Interviewer: The target is a metallo-beta-lactamase domain-containing protein from Ligilactobacillus agilis.

Target sequence: MSQKNITIKPYFVSHQNVVNTGYTLTTNNGLKVLYASDLDHVFQSNPAQKQTSLPLNYGPQGQPQPLTENEKFNIMFLEANYDRDILNKVLLTDPNNAHAKGNQRHISEQETWKYLQYSLHPQGIFIPLHASKEFGTLCQDLT

Starting nanobody, numbered sequentially like the target: DVQLQASGGGSVQAGGSLRLSCVASQNVLNLVLMGWYRQVPGSQRERVALIVGRSIFYAGSVEGRFTISRDNAKNSIYLQMNNLKPEDSAVYYCRAFYDDFYWGQGTQVTVSS

Here is the predicted structure of the unmutated complex.
């Protein structure tokens, strides 16, 4: 049977101290896709646990660096759950709000934007996952 | 650093049109996220339109009436606002992300009934 020209590589992400799985897909002609959901951080929180971070380059002092042109993704399905300022305002007035605390366990839109700058091809397509209707800015009623 | 300069606000009758412009100091093609936000006094800034790579997101209240676009040759983004309504009156801000978020100065849009 002729093989599809697709390579799929799993990687692990962190979510509430549980390892979760994201995926990258690369075709032989270089189309790159990222899918990652249910994660609580984008940038490395523990340098020794690089398996739990999204694809990223690092400089000599451990600082985040952009992916190279050939490494950047053409399509990214990535979590963009809540706006940090909206969520923080709710938590200032209601620190025990269960919905806000639940969303806090996901990544913020601001974290997603920072990662997209490093990782999305300028002509790439971003598709938000798990956008919060209550605390996010990207949820729309129409599909 | 990214510097943003917004223009094109003004007063218009309901049903009218305006075009906002925002000139960026960086090549617009290299910016992943650019967009327009608006604010009425006493409220938070709300997203009106956002470009992320080739993806475009609109607020539901403006979809079909507003169109965001970019012109890389002029390092600019635009917001074409058609069929304006009094509830569209606000200060409009452009925004970009490069290594942090940057805001342009606001431009006032006033729609009279």

Designer: The structures and outcomes described here are computed predictions, not measurements.

Interviewer: Is the nanobody with L33D and G53R predicted to bind the target worse?

Designer: Yes, far worse, so the starting design stays the baseline. Leu33 in CDR1 packs against the target's Trp113, while Gly53 in CDR2 skims its Leu120, Pro122 and Gly124. The variant has no reliable placement. A charge beside the tryptophan or a bulky arginine in glycine's place could each be responsible.

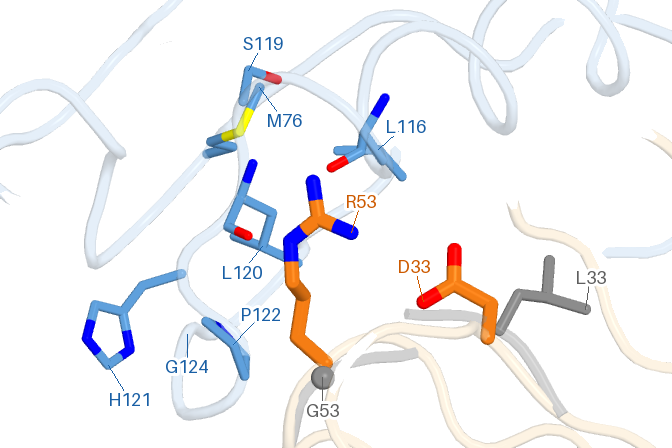
L33D and G53R overlaid on the baseline pose near the target's Leu120, Pro122 and Gly124, with old side chains gray, new ones orange and target residues blue. Dashes in these pictures mark polar contacts in a single prediction; the text goes by what most predictions agree on, which may be fewer bonds.

Interviewer: Up, down or flat: what do L29F and N30Q do to predicted binding?

Designer: Flat, so neither is kept. In CDR1, Leu29 grazes the target's Pro122 and Gln123, and Asn30 its Gln117. Both replacements merely brush Pro122, so the added bulk apparently finds little to grip.

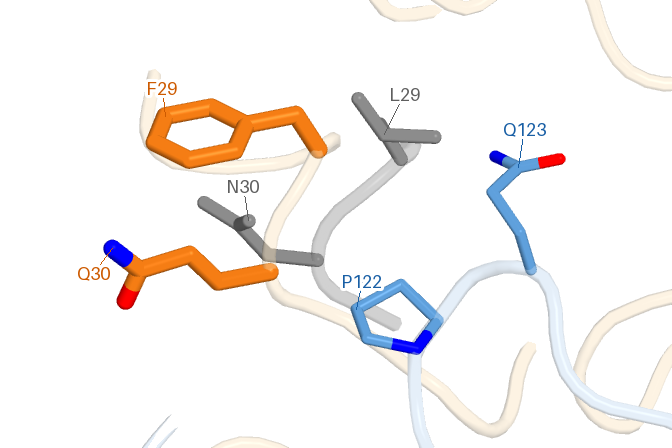
L29F and N30Q with the target's Pro122 and Gln123.

Interviewer: Does V32P weaken the nanobody's modelled hold?

Designer: No, the predicted hold becomes firmer, and this is the new baseline. Like valine, proline at this CDR1 position rests against Leu116 and Gln117 on a target helix. The gain appears in CDR3, where Asp99 now hydrogen bonds to Gln117 through backbone and side chain. Proline restricts the backbone, which may help settle the neighboring loops.

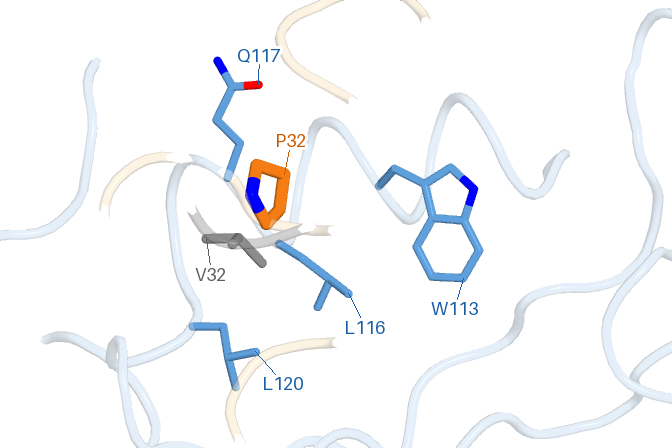
V32P with the target's Trp113, Leu116, Gln117 and Leu120.

Interviewer: Should we expect worse binding with P32V and L33S?

Designer: Yes, far worse, and both are dropped. Val32 keeps proline's contacts, and Ser33 still meets the target's Trp113, adding a hydrogen bond. The binder's Asn30 gains a backbone bond to the target's Gln117, but Asp99 loses its bonds there. Since valine just restores the starting residue, I suspect serine, which offers far less nonpolar surface than leucine.

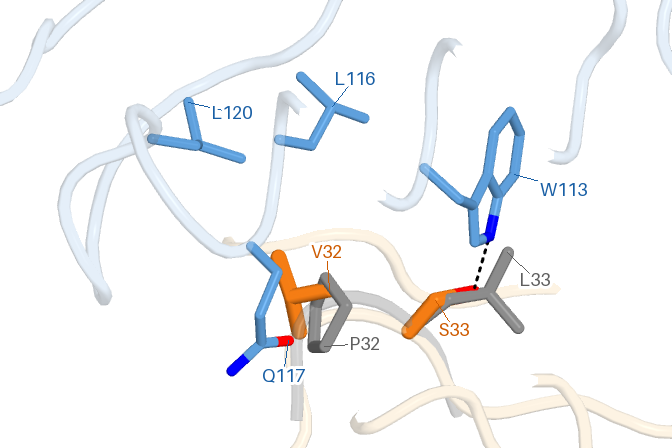
P32V and L33S with the target's Trp113, Leu116 and Gln117.

Interviewer: Which way does predicted binding move with P32S and Y98W?

Designer: Down, so the baseline stands. Ser32 trades proline's packing for a hydrogen bond to the target's Leu116 backbone and contact with Leu120. In CDR3, Tyr98 lies against the target's Gln117, whereas Trp98 makes a backbone bond to it. Meanwhile, the binder's Asp99 lets go of Gln117, and its Phe101 leaves the target's Trp113. The new bonds apparently don't cover those losses.

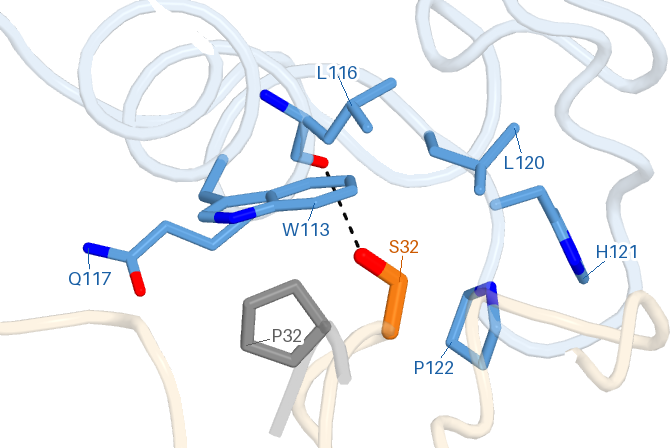
P32S with the target's Leu116, Gln117 and Leu120.

Interviewer: Do N30D and R54Q loosen the predicted grip?

Designer: No, it is about the same, and neither is retained. Asn30 has no lasting contact, and Asp30 only grazes the target's Gln117. In CDR2, Gln54 keeps arginine's packing on the target's Gln123 and its backbone-to-backbone bond with Gly124. It adds a hydrogen bond to Gln123 and packing on Gly124, without evident benefit.

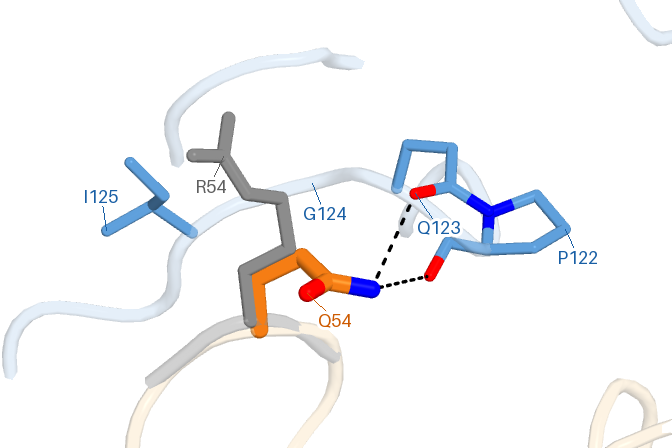
R54Q with the target's Gln123, Gly124 and Ile125.

Interviewer: Is the F57N variant expected to bind worse?

Designer: Yes, far worse, so phenylalanine stays. This CDR2 ring lies against Phe126 and Pro128 on a target strand, and with asparagine no dependable binding arrangement emerges. As this is a lone mutation, the position clearly matters to the prediction. A small polar amide probably cannot cover that hydrophobic patch.

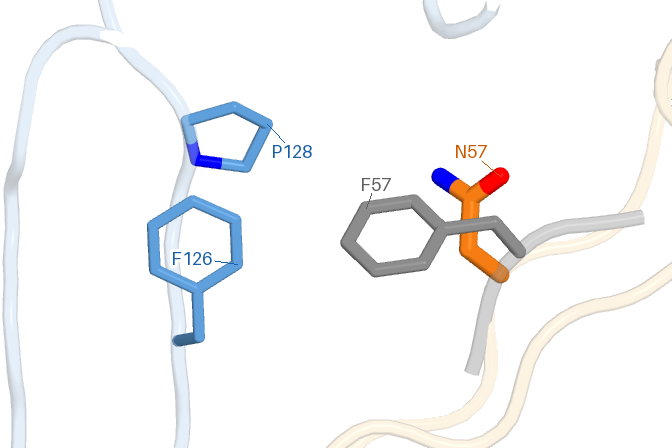
F57N with the target's Phe126 and Pro128.

Interviewer: Up, down or flat for computed binding with V52I and D99N?

Designer: Up, and both join the baseline. Val52 in CDR2 packs against the target's Phe126. Isoleucine, a carbon larger, also reaches Trp113, bridging the target's strand and helix. Asn99 preserves aspartate's bonds to the target's Gln117 while shedding its charge. The extra packing is a plausible cause, but this step doesn't separate the mutations.

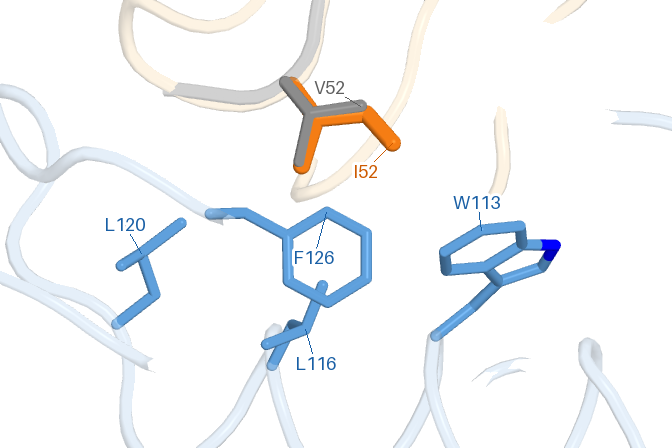
V52I with the target's Trp113 and Phe126.

Interviewer: Do R54G and F101Y reduce the modelled hold?

Designer: No, it is predicted to tighten, and both carry forward. Gly54 gives up packing on the target's Gln123 but keeps the backbone bond to Gly124, suggesting the side chain is dispensable. In CDR3, Tyr101 retains phenylalanine's contact with the target's Trp113, adds a hydrogen bond to it and packs against Gln110. The binder's Phe97 now reaches Gln110 too. Tyrosine seems to suit this mixed aromatic and polar surface, though either mutation could contribute.

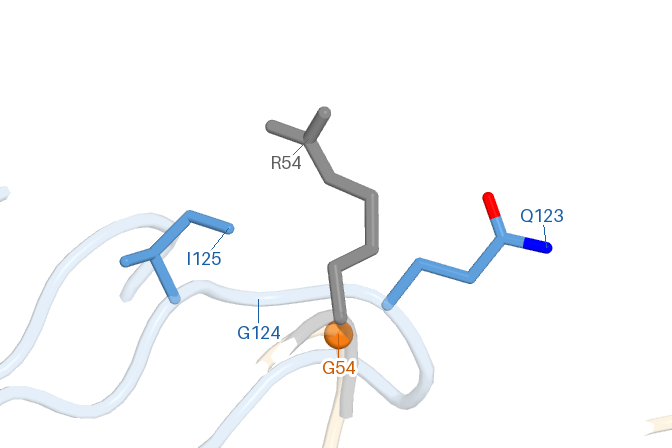
R54G with the target's Gln123, Gly124 and Ile125.

Interviewer: Will F97Y with N99A bind worse in the predictions?

Designer: Yes, worse, so both are set aside. Phe97 in CDR3 spans the target's Gln110, Trp113 and Lys114. Tyrosine hydrogen bonds to the Gln110 backbone, but of that packing only Trp113 remains. Ala99 keeps the backbone bond to the target's Gln117 and loses the side-chain one. Either loss could explain the decline.

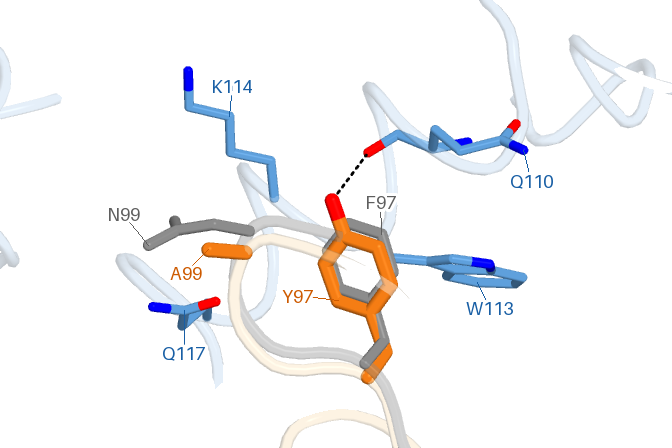
F97Y and N99A with the target's Gln110, Trp113, Lys114 and Gln117.

Interviewer: Does N30S send expected binding up, down or nowhere?

Designer: It stays flat, and the baseline keeps Asn30. Asparagine and serine both make only glancing contact with the target's Gln117. With the glutamine and aspartate variants also level, this position appears to contribute little.

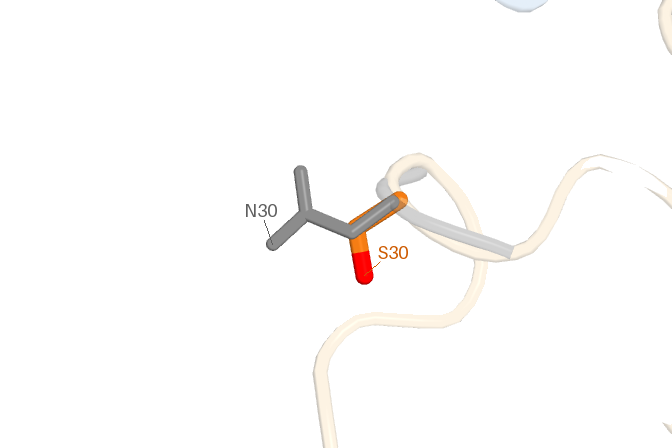
N30S, with no target residue close enough to be drawn.

Interviewer: Is the predicted hold weaker with P32V and Y58K?

Designer: No, it is essentially unchanged, as is the baseline. Val32 keeps proline's contacts with the target's Leu116 and Gln117 and adds Trp113. In CDR2, Lys58 only skims the target's Asp141, as tyrosine does, with no salt bridge evident. The binder's Phe57 gains contact with the target's Leu138, while its Ser55 stops packing on Phe126. So proline seems replaceable in this setting.

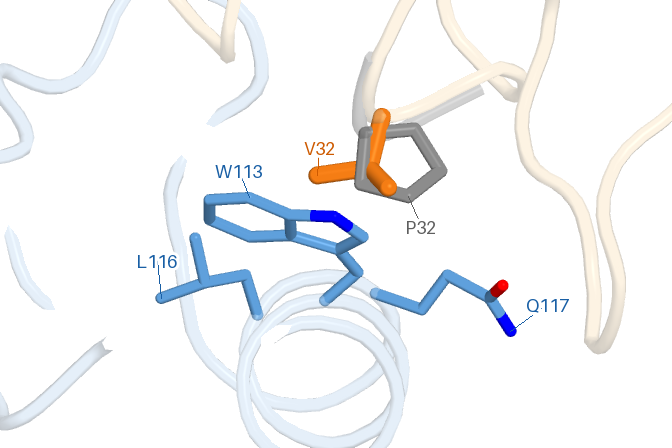
P32V with the target's Trp113, Leu116 and Gln117.

Interviewer: Are I52R and N99Y expected to make binding worse?

Designer: Yes, far worse, and both are discarded. The variant has no trustworthy pose, so its contacts are unknown. Arginine would put a long, charged side chain where Ile52 meets the target's Trp113 and Phe126. Tyrosine would remove the Asn99 amide that bonds to the target's Gln117. Either could be disruptive.

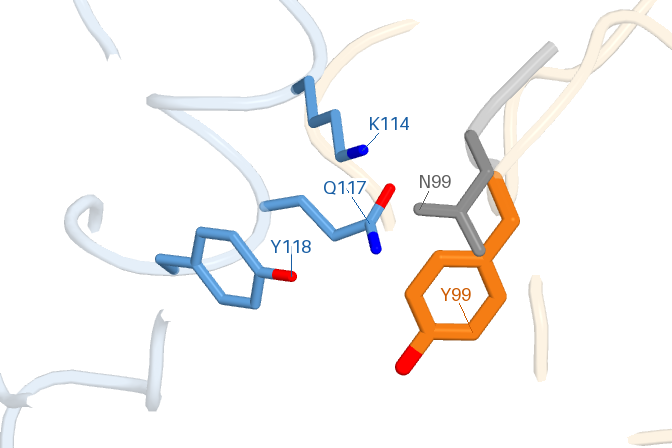
N99Y overlaid on the baseline pose with the target's Lys114, Gln117 and Tyr118.

Interviewer: Up, down or flat: what is predicted for F97S and Y98F?

Designer: Sharply down, so the baseline stays. Phe97 covers the target's Gln110, Trp113 and Lys114, and Tyr98 leans on its Gln117, but the variant cannot be placed with confidence. Losing a whole ring at 97 seems likelier to matter than losing a hydroxyl at 98, though neither is isolated.

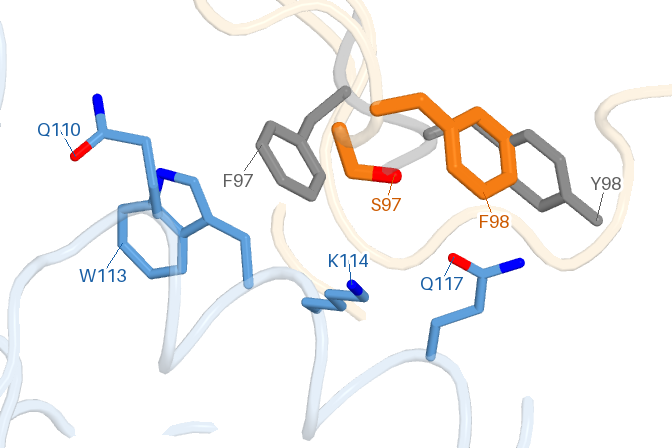
F97S and Y98F with the target's Gln110, Trp113, Lys114 and Gln117.

Interviewer: Do F57Y and Y101V lessen the computed hold?

Designer: Yes, the predicted hold is reduced, and neither is kept. Tyr57 stays on the target's Pro128 but swaps packing on Phe126 for a bond to its backbone. Val101 retains the target's Gln110 and loses Trp113. The binder's Arg95 gains contact with that tryptophan, but Ile52 leaves it. Its Ser55 also stops packing on Phe126, and its Arg70 loses a bond to the target's Pro122 backbone. Poorer coverage of the target's aromatic residues is a likely cause.

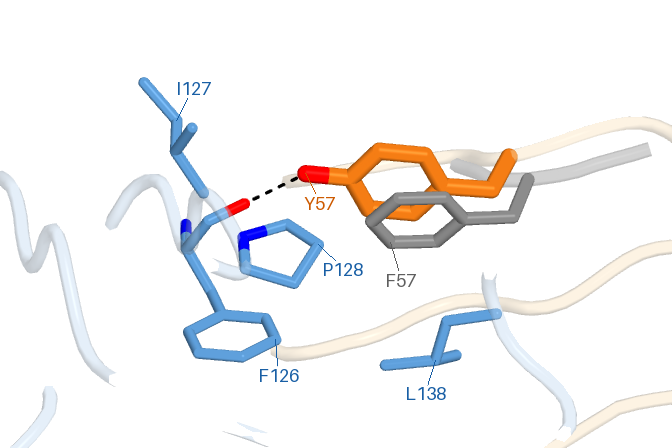
F57Y with the target's Phe126, Pro128 and Leu138.

Interviewer: Is the variant with L33E and F97I predicted to bind worse?

Designer: Yes, far worse, so the baseline is unchanged. Leu33 and Phe97 both press against the target's Trp113, and replacing them leaves no credible pose. Glutamate brings charge to a nonpolar contact, while isoleucine lacks phenylalanine's broad, flat face. Either may be to blame.

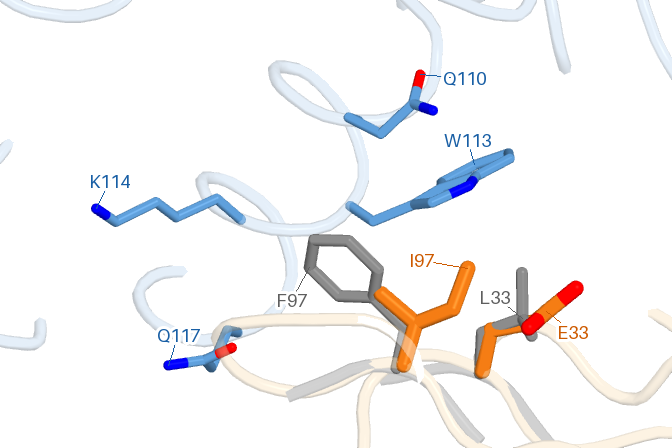
L33E and F97I overlaid on the baseline pose with the target's Gln110, Trp113, Lys114 and Gln117.

Interviewer: Which design comes out best?

Designer: The one carrying V32P, V52I, R54G, D99N and F101Y. It is predicted to bind far better than the start, with a confidently modelled interface.

Its sequence: DVQLQASGGGSVQAGGSLRLSCVASQNVLNLPLMGWYRQVPGSQRERVALIIGGSIFYAGSVEGRFTISRDNAKNSIYLQMNNLKPEDSAVYYCRAFYNDYYWGQGTQVTVSS

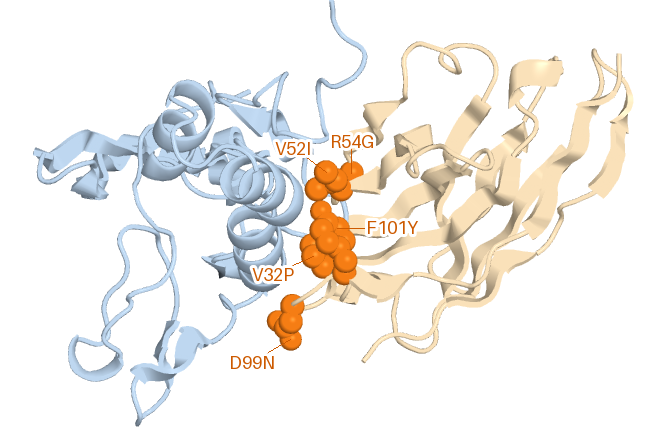
The whole final complex, with the target pale blue, the binder pale orange and side chains that differ from the start as orange spheres.

Interviewer: What does this target want from a binder?

Designer: The predictions favor hydrophobic coverage of the target's Trp113 and Phe126. The binder's Leu33, Phe97 and Tyr101 surround Trp113, Ile52 bridges both rings, and Phe57 covers Phe126 and Pro128. Phe57 has the most direct evidence, since the others change only in pairs.

Around that core, they favor proline or valine at binder position 32, against the target's Leu116 and Gln117, and a short hydrogen-bonding side chain such as asparagine at 99, facing Gln117. Position 54 seems to need only its backbone bond to the target's Gly124. The binder's Ser55, Arg47 and Arg70 bond to the target backbone at Phe126, Thr137 and Pro122 respectively, though none is varied. Binder positions 29, 30 and 58 look tolerant.

The predictions disfavor variants with charged or small polar residues at binder positions 33, 52, 57 and 97, and those that give up packing on the target's aromatic core, even when a hydrogen bond comes in exchange.